A phenylalanine sits beside a histidine on a loop of the target, 3-hydroxyacyl-ACP dehydratase from Bacteroidota, offering its ring to a binder. The rest of the site takes in a largely nonpolar stretch of helix, neighbouring strands that carry arginine and lysine, and both ends of the chain.

Target sequence: MLTDLFTIESVTEENPCAFLAKASVDANHPVFQGHFPGIPVLPGVCSLYLIRTCAERFLGCCMRYNTVDFCKFTAMIDPLRNEQITVKGNIKQDEEEIQIKAMMLYGNRTVLKLQATMREITL

The starting design is a 90-residue minibinder that meets this site mainly through its strands.

Starting sequence: GKYTFFVEWDGETFEIEEEEDKLENGITPASAFLIIEDEDDPNNYDLVEIFVLASIDEDGELKVSVYVAILDSDGDDFSTEPLTKYSVVN

In silico complex, binder last:
């Protein structure tokens, strides 16, 4: 379903504990037909999926969310504006526990702030 | 001041807060997130978002829509539906 929703253009290391990712979203994706008719808005769960995927690419491992400790939606993402998504992540890793503080921007506007924990998984 | 939304879904109550002055400036989303585990497979879970779209119009009337959105951990299944079991406190 989400296989073609996002295109991750880059994930770059800002420092050993921080990454910056650039992505785009397909405004024609079927997810927007039900969310919401006439007013497309990127679902927050899709943003969490993208953040995890970026963090996986930065760390080189597969992960799952354990907890979402804080998530604040500060603006809606209208995919029709065709702006770039930016994900900034700060990682603390202790064995298999990974704490992330992330911020997502759409164009120049902050749209989401996240504090969560994840763990490495083996597929 | 602020508004507090108490939303019922799947036998749980979610408390979601938003500042009143943000609602006066337009439609503002506010969310709570939940992870639902598959007991048999630690790699399989759902991300669940309860979210509130809320605004205050020029007559001071609060307009609210509440939804649940669910995405599986593989990103294969997405669903959303409106919720009607909620209350608001100011």
């Amino acid at each position: 379903m989400l296989t073609d929703l996002f295109t991750i253009e880059s994930v770059t290391e800002e420092n050993p504990c921080a990454f910056l990712a650039k992505a785009s979203v397909d405004a024609n994706h079927p997810v927007f037909q039900g969310h919401f008719p006439g007013i497309p808005v990127l679902p927050g769960v899709c943003s969490l999926y993208l953040i995890r995927t970026c963090a996986e690419r930065f760390l080189g491992c597969c992960m799952r969310y354990n907890t979402v400790d804080f998530c604040k939606f500060t603006a809606m993402i209208d995919p029709l504006r065709n702006e770039q998504i930016t994900v900034k992540g700060n990682i603390k890793q202790d064995e298999e526990e990974i704490q992330i503080k992330a911020m997502m921007l759409y164009g120049n506007r902050t749209v989401l702030k996240l504090q969560a924990t994840m763990r490495e998984i083996t597929l | 001041g602020k508004y507090t939304f108490f939303v019922e879904w799947d036998g749980e109550t979610f408390e979601i807060e938003e500042e009143e002055d943000k609602l006066e400036n337009g439609i503002t989303p506010a969310s709570a997130f939940l992870i639902i585990e598959d007991e048999d497979d630690p790699n399989n879970y759902d991300l669940v978002e309860i979210f509130v779209l809320a605004s205050i119009d020029e007559d001071g009337e609060l307009k609210v829509s509440v939804y649940v959105a669910i995405l599986d951990s593989d990103g294969d299944d997405f669903s959303t539906e409106p919720l009607t079991k909620y209350s608001v406190v100011n």

Every structure and binding outcome here is a computer prediction, not a measurement. Each round applies one or more swaps to the working design, the best binder so far.

## Round 1: Lys22

When Lys22 to Arg is applied in the binder's first helix, binding is predicted to strengthen. Both side chains lie near the like charge of target Lys72, but arginine adds a hydrogen bond to the backbone of target Phe73. Its longer reach and extra donor groups probably explain the gain. Arg22 joins the working design.

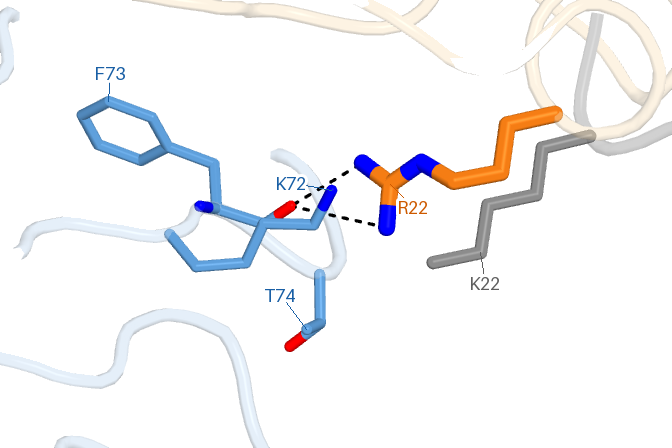
Lys22 to Arg, with the old side chain gray, the new one orange, and target Lys72, Phe73 and Thr74 blue. Each close-up shows one of several predicted models, with close polar atoms joined by dashes; a bond that most other predictions lack is treated as absent in the text.

## Round 2: Phe78

By the model's reckoning, Phe78 to Asp, in strand 6, makes a far weaker binder. The ring rests against target Met1, Val31, Pro43 and Val45. With aspartate the binder adopts a different pose, and the new side chain only grazes target Lys72. Burying a carboxylate among nonpolar groups is costly, which likely accounts for the shift. Phe78 stays.

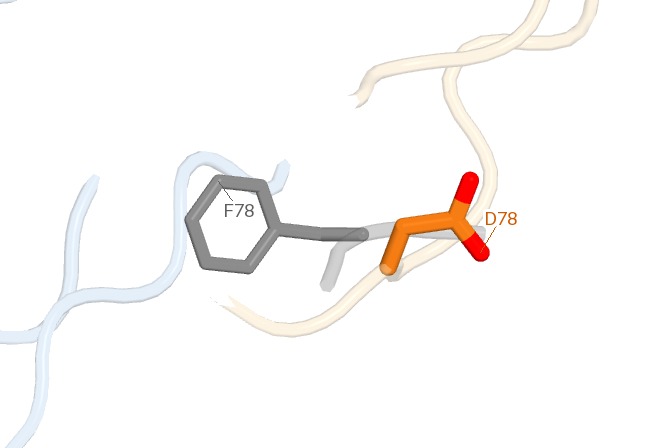
Phe78 to Asp, with the old binder laid onto the new pose and no target residue close enough to draw.

## Round 3: Leu53, Tyr67, Asp74

Leu53 to Phe, Tyr67 to Phe and Asp74 to Ser together leave computed binding flat. In strands 4 and 5, both new rings keep touching target Phe36, with Phe53 adding target Val41 and Phe67 adding target His35 and Pro37. Loop position 74 bonds to target Tyr49 through its backbone, which serine does too. The added contacts bring no net benefit, and none of the swaps is kept.

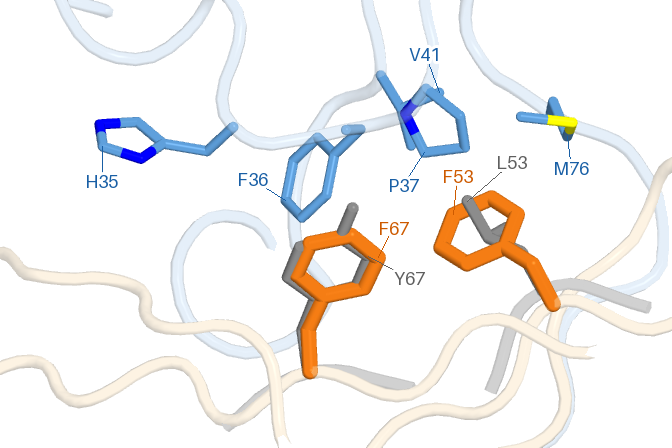
Leu53 to Phe and Tyr67 to Phe, with target His35, Phe36, Pro37 and Val41.

## Round 4: Leu53

Leu53 to Ile seems to hurt predicted binding. Either side chain touches target Phe36, so the contacts do not explain the loss. Isoleucine branches closer to the backbone and may fit this spot in strand 4 less comfortably. Leu53 remains.

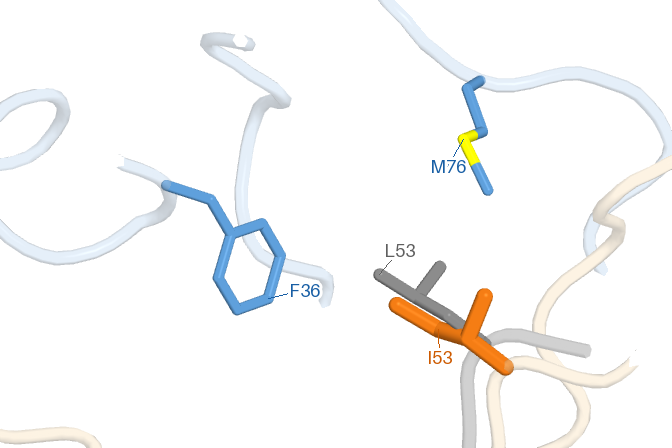
Leu53 to Ile, with target Phe36 and Met76.

## Round 5: Pro29

With Pro29 to Arg, in strand 3, interaction with the target is expected to be favoured. Proline lies against target Phe73 and Met76; arginine keeps the former and hydrogen bonds to the backbone of target Leu42. Elsewhere, binder Glu19 and Leu23 gain contacts while Arg22 loses its hydrogen bond. The benefit could come from the new bond or from removing proline, which lacks the backbone NH used in strand pairing. Arg29 is carried forward.

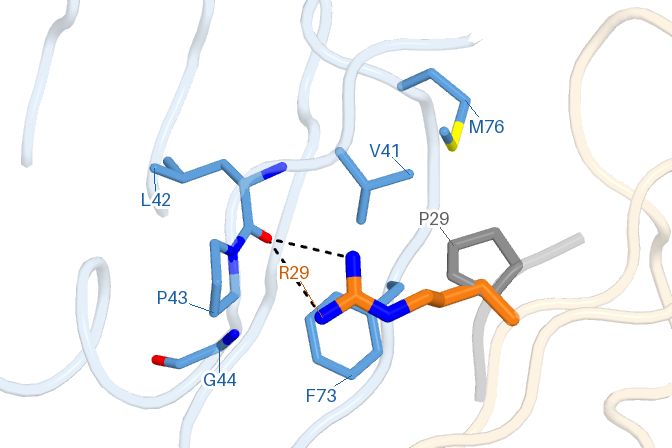
Pro29 to Arg, with target Leu42, Phe73 and Met76.

## Round 6: Glu19, Glu37, Ser65

When Glu19 to Asp, Glu37 to Pro and Ser65 to Arg are applied, modelled binding persists about unchanged. Asp19, in strand 2, turns a simple contact with target Lys72 into a salt bridge, while Pro37, in strand 3, gives up the bridge to target Arg64. Position 65, in strand 5, touches target Phe36 either way. Gain and loss may cancel, or both may be minor. The set is dropped.

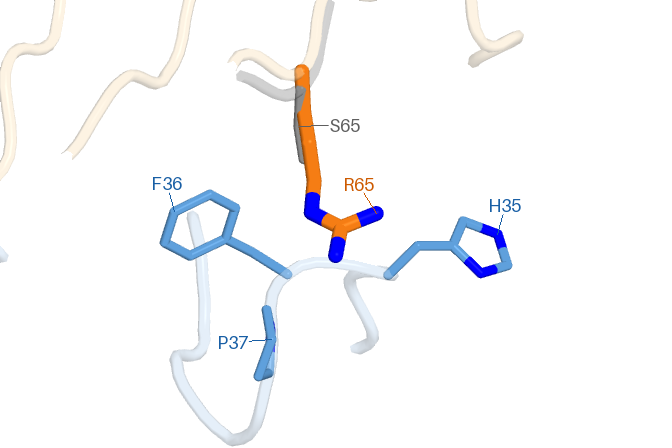
Ser65 to Arg, with target His35, Phe36 and Pro37.

## Round 7: Ile27, Phe51, Leu71

The model rates the variant with Ile27 to Phe, Phe51 to Ser and Leu71 to Ile about as good a binder as the working design. Loop position 27 goes from skimming the target to resting on its Ile39 and Met76, while Ser51, in strand 4, largely loses the ring's contact with target His35. In strand 5, Ile71 meets target Leu2, Val45 and Tyr49 just as leucine does. Nothing is adopted.

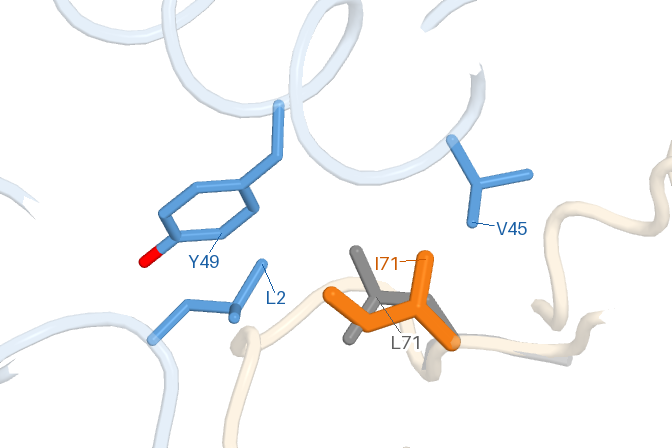
Leu71 to Ile, with target Leu2, Val45 and Tyr49.

## Round 8: Asp76

Computed against the working design, Asp76 to Glu is flat for binding. This loop residue only brushes target Met1, before and after. The charge is the same and the extra length finds no new partner, so Asp76 stays.

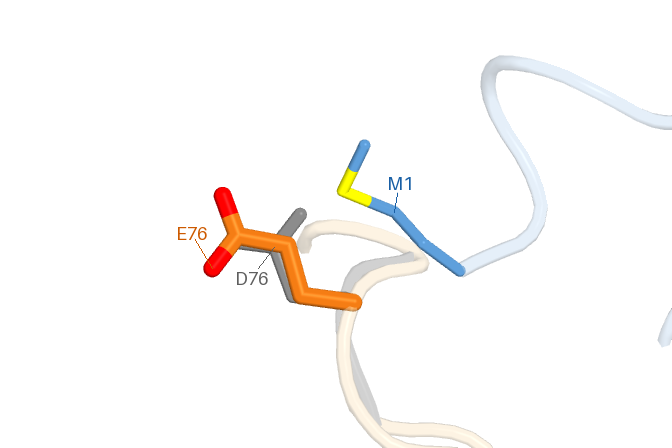
Asp76 to Glu, with target Met1.

## Round 9: Asp21, Arg29, Phe51

Asp21 to Glu, Arg29 to Gln and Phe51 to Gly together look neutral for predicted binding. Glu21, in the first helix, gains a salt bridge to target Lys72. Gln29 still touches target Phe73 but loses the bond to target Leu42, and Gly51 loses contact with target His35. This hints that removing proline matters more in round 5 than arginine's bond, though the new bridge could mask a loss. The working design is unchanged.

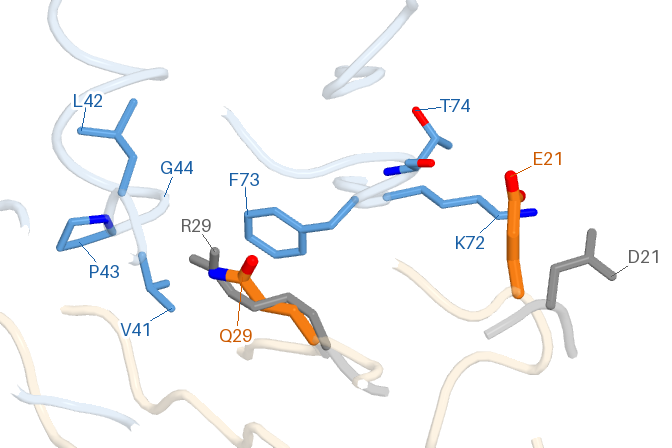
Arg29 to Gln and Asp21 to Glu, with target Leu42, Lys72 and Phe73.

## Round 10: Ser65

With Ser65 to Arg alone, binding is expected to be unaffected. Arginine lies against target Phe36, as serine does. A positive side chain can interact well with an aromatic face, but no such advantage shows here, and Ser65 is retained.

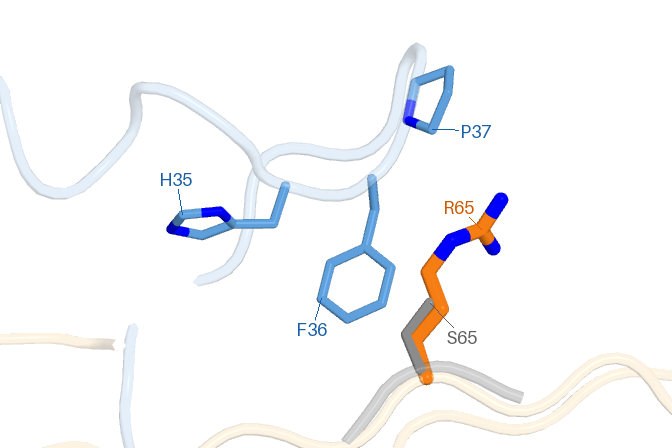
Ser65 to Arg, beside target His35, Phe36 and Pro37.

## Round 11: Ile27, Asn44, Asp76

When the loop swaps Ile27 to Pro, Asn44 to Ala and Asp76 to Glu are applied, binding is predicted to strengthen. Glu76 now hydrogen bonds to the backbone of target Met1, partly through its own backbone. Pro27 only grazes target Met76, and Ala44 target Arg64, replacing residues that also contribute little contact. Binder Arg22 regains its bond to target Phe73.

Since Glu76 alone is neutral in round 8, the gain seems to need at least one of the other swaps, perhaps through a change in loop shape. All three enter the working design.

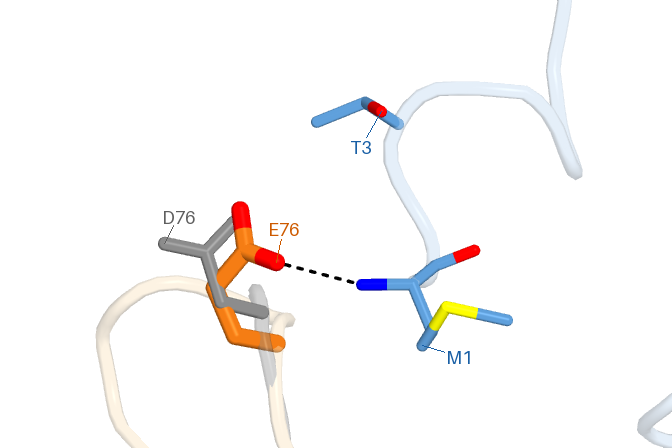
Asp76 to Glu, with target Met1 and Thr3.

## Round 12: Glu49

By the model's reckoning, Glu49 to Leu, in strand 4, gives a weaker binder. Glutamate hydrogen bonds to the backbone of target Gly44 and Val45 at the start of a helix, where free NH groups typically welcome a negative charge. Leucine touches target Phe73 instead, and binder Arg22 and Arg29 also lose their hydrogen bonds. A nonpolar contact apparently cannot replace this helix cap, so Glu49 stays.

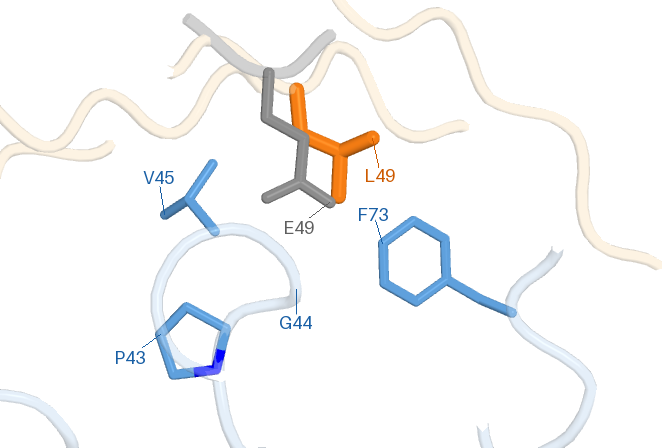
Glu49 to Leu, with target Gly44, Val45 and Phe73.

## Round 13: Asp21

For Asp21 to Glu alone, the computed outcome is flat. Neither side chain holds a lasting contact with the target, and the salt bridge of round 9 does not reappear, suggesting that it depends on its surroundings. The swap is set aside.

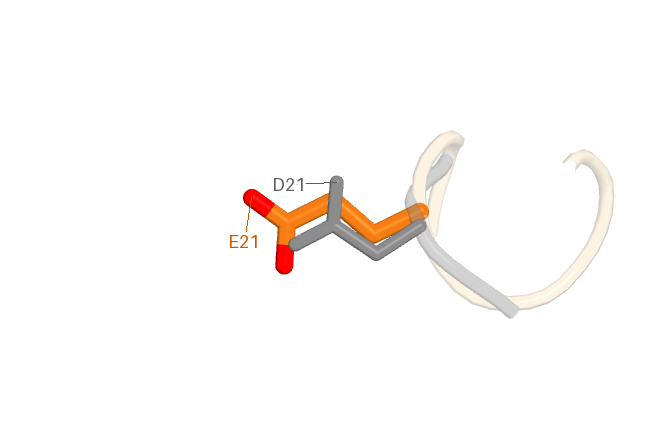
Asp21 to Glu, with no target residue close enough to draw.

## Round 14: Asp46

Asp46 to Lys appears neutral for predicted binding. Although it sits in strand 4, neither version engages the target. Side chains alternate faces along a strand, and binder Tyr45 and Leu47 face the target, so this charge reversal probably points away. Asp46 remains.

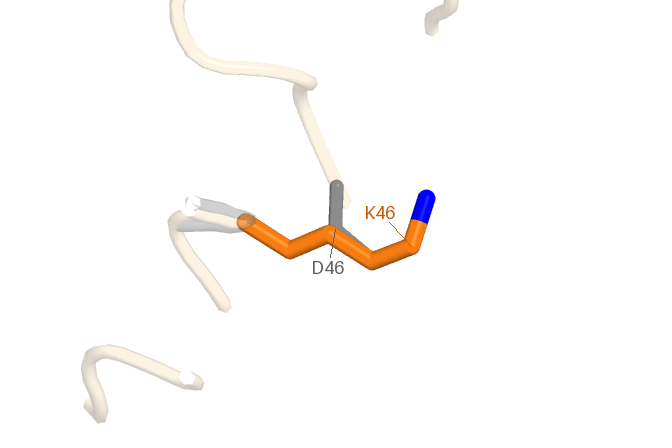
Asp46 to Lys, with no target residue near enough to show.

## Round 15: Phe33, Tyr67, Thr80

With Phe33 to Thr, Tyr67 to Ile and Thr80 to Trp, interaction is expected to be strongly disfavoured. From strand 3, Phe33 nestles among target Gly44, Val45, Leu48, Val68, Cys71 and Phe73, of which threonine reaches only Val68. Ile67 still meets target Phe36, while Trp80, in strand 6, keeps target His35 but loses Phe36. Emptying the pocket around position 33 is the likeliest cause, though no variant isolates it. All three are discarded.

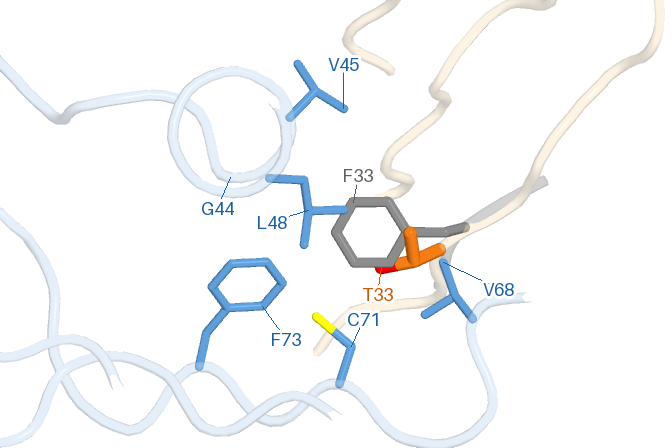
Phe33 to Thr, with target Gly44, Val45, Leu48, Val68, Cys71 and Phe73.

## Round 16: Ser65

When Ser65 to Arg is applied to the current working design, modelled binding holds steady. Serine has no stable target contact here, whereas arginine hydrogen bonds to the backbone of target Pro37. Competition from water and the cost of fixing a flexible side chain may offset that bond. The swap is not kept.

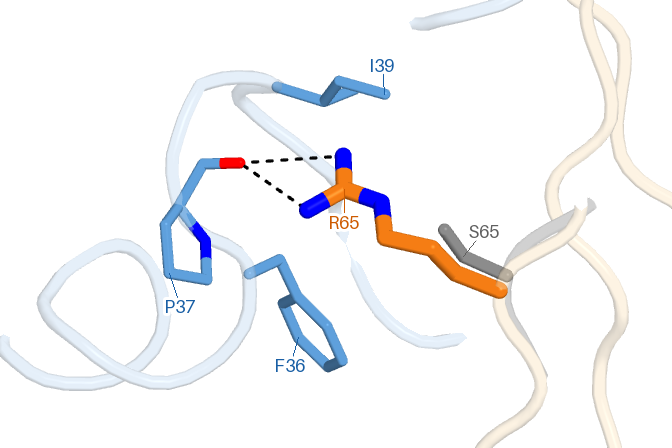
Ser65 to Arg, with target Phe36, Pro37 and Ile39.

## Round 17: Phe78

The model judges the Phe78 to Tyr variant about as good a binder as the working design. Tyrosine keeps contact with target Val31, Pro43 and Val45, though not His35. Set beside round 2, this suggests that the patch wants a bulky ring and tolerates an added hydroxyl. Phe78 is retained.

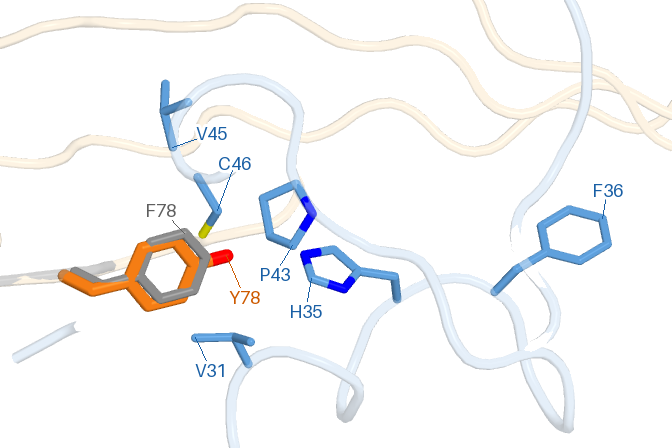
Phe78 to Tyr, with target Val31, His35, Pro43 and Val45.

## Round 18: Ser31, Glu37, Phe51

Ser31 to Ala, Glu37 to Pro and Phe51 to Gly leave computed binding level. Ala31, in strand 3, touches target Phe73 as serine does. Pro37 loses the salt bridge to target Arg64, and Gly51 gives up target Phe36 and Val41. Binder Leu53 and Ser65 pick up contact with that phenylalanine, perhaps compensating. None is carried forward.

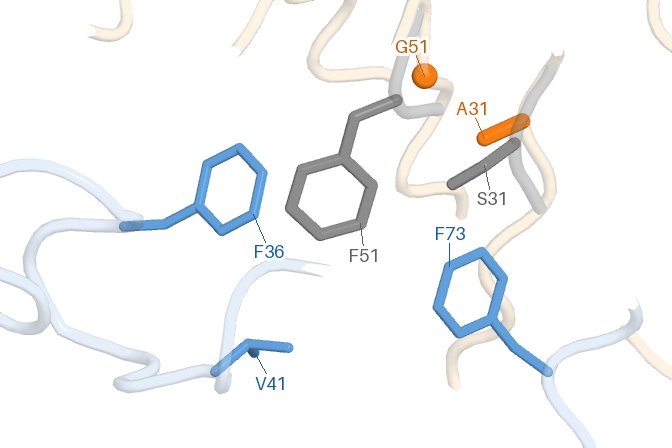
Ser31 to Ala and Phe51 to Gly, with target Phe36, Val41 and Phe73.

## The resulting design

The best design overall comes from round 11 and carries Lys22 to Arg, Ile27 to Pro, Pro29 to Arg, Asn44 to Ala and Asp76 to Glu. It is predicted to bind far better than the start, with a confidently modelled interface.

Final sequence: GKYTFFVEWDGETFEIEEEEDRLENGPTRASAFLIIEDEDDPNAYDLVEIFVLASIDEDGELKVSVYVAILDSDGEDFSTEPLTKYSVVN

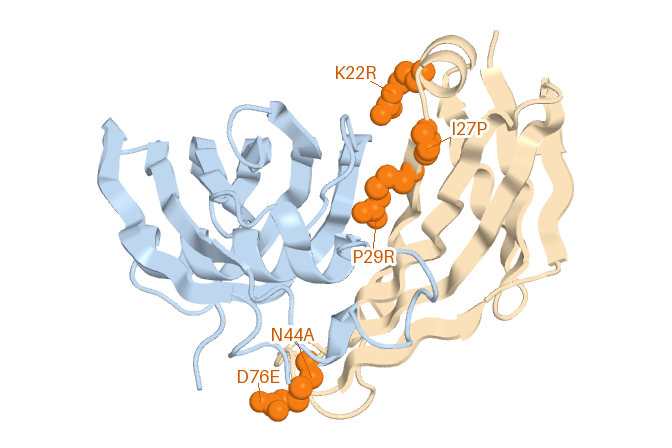
The whole final complex, with the target pale blue, the binder pale orange and side chains that differ from the start as orange spheres.

## What this target wants

The predictions favour large rings at binder positions 33 and 78: phenylalanine at 33, between the target's helix and strands, and phenylalanine or tyrosine at 78, against target Val31, Pro43 and Val45. The evidence for 33 comes from a combined swap. Binder Ile35, Tyr45 and Leu47 also line the interface but go untested.

The favoured polar contacts mostly address the target's backbone. Binder Glu49 caps the helix at target Gly44 and Val45, Arg22 reaches target Phe73, and Arg29 reaches target Leu42, although glutamine may also serve at 29. Binder Pro27, Ala44 and Glu76 are favoured as a set.

The predictions argue against aspartate at 78, leucine at 49, isoleucine at 53, proline at 29 and probably a small side chain at 33. They show little reward for adding bulk around target Phe36, prominent as it looks, or for rearranging salt bridges to target Arg64 and Lys72.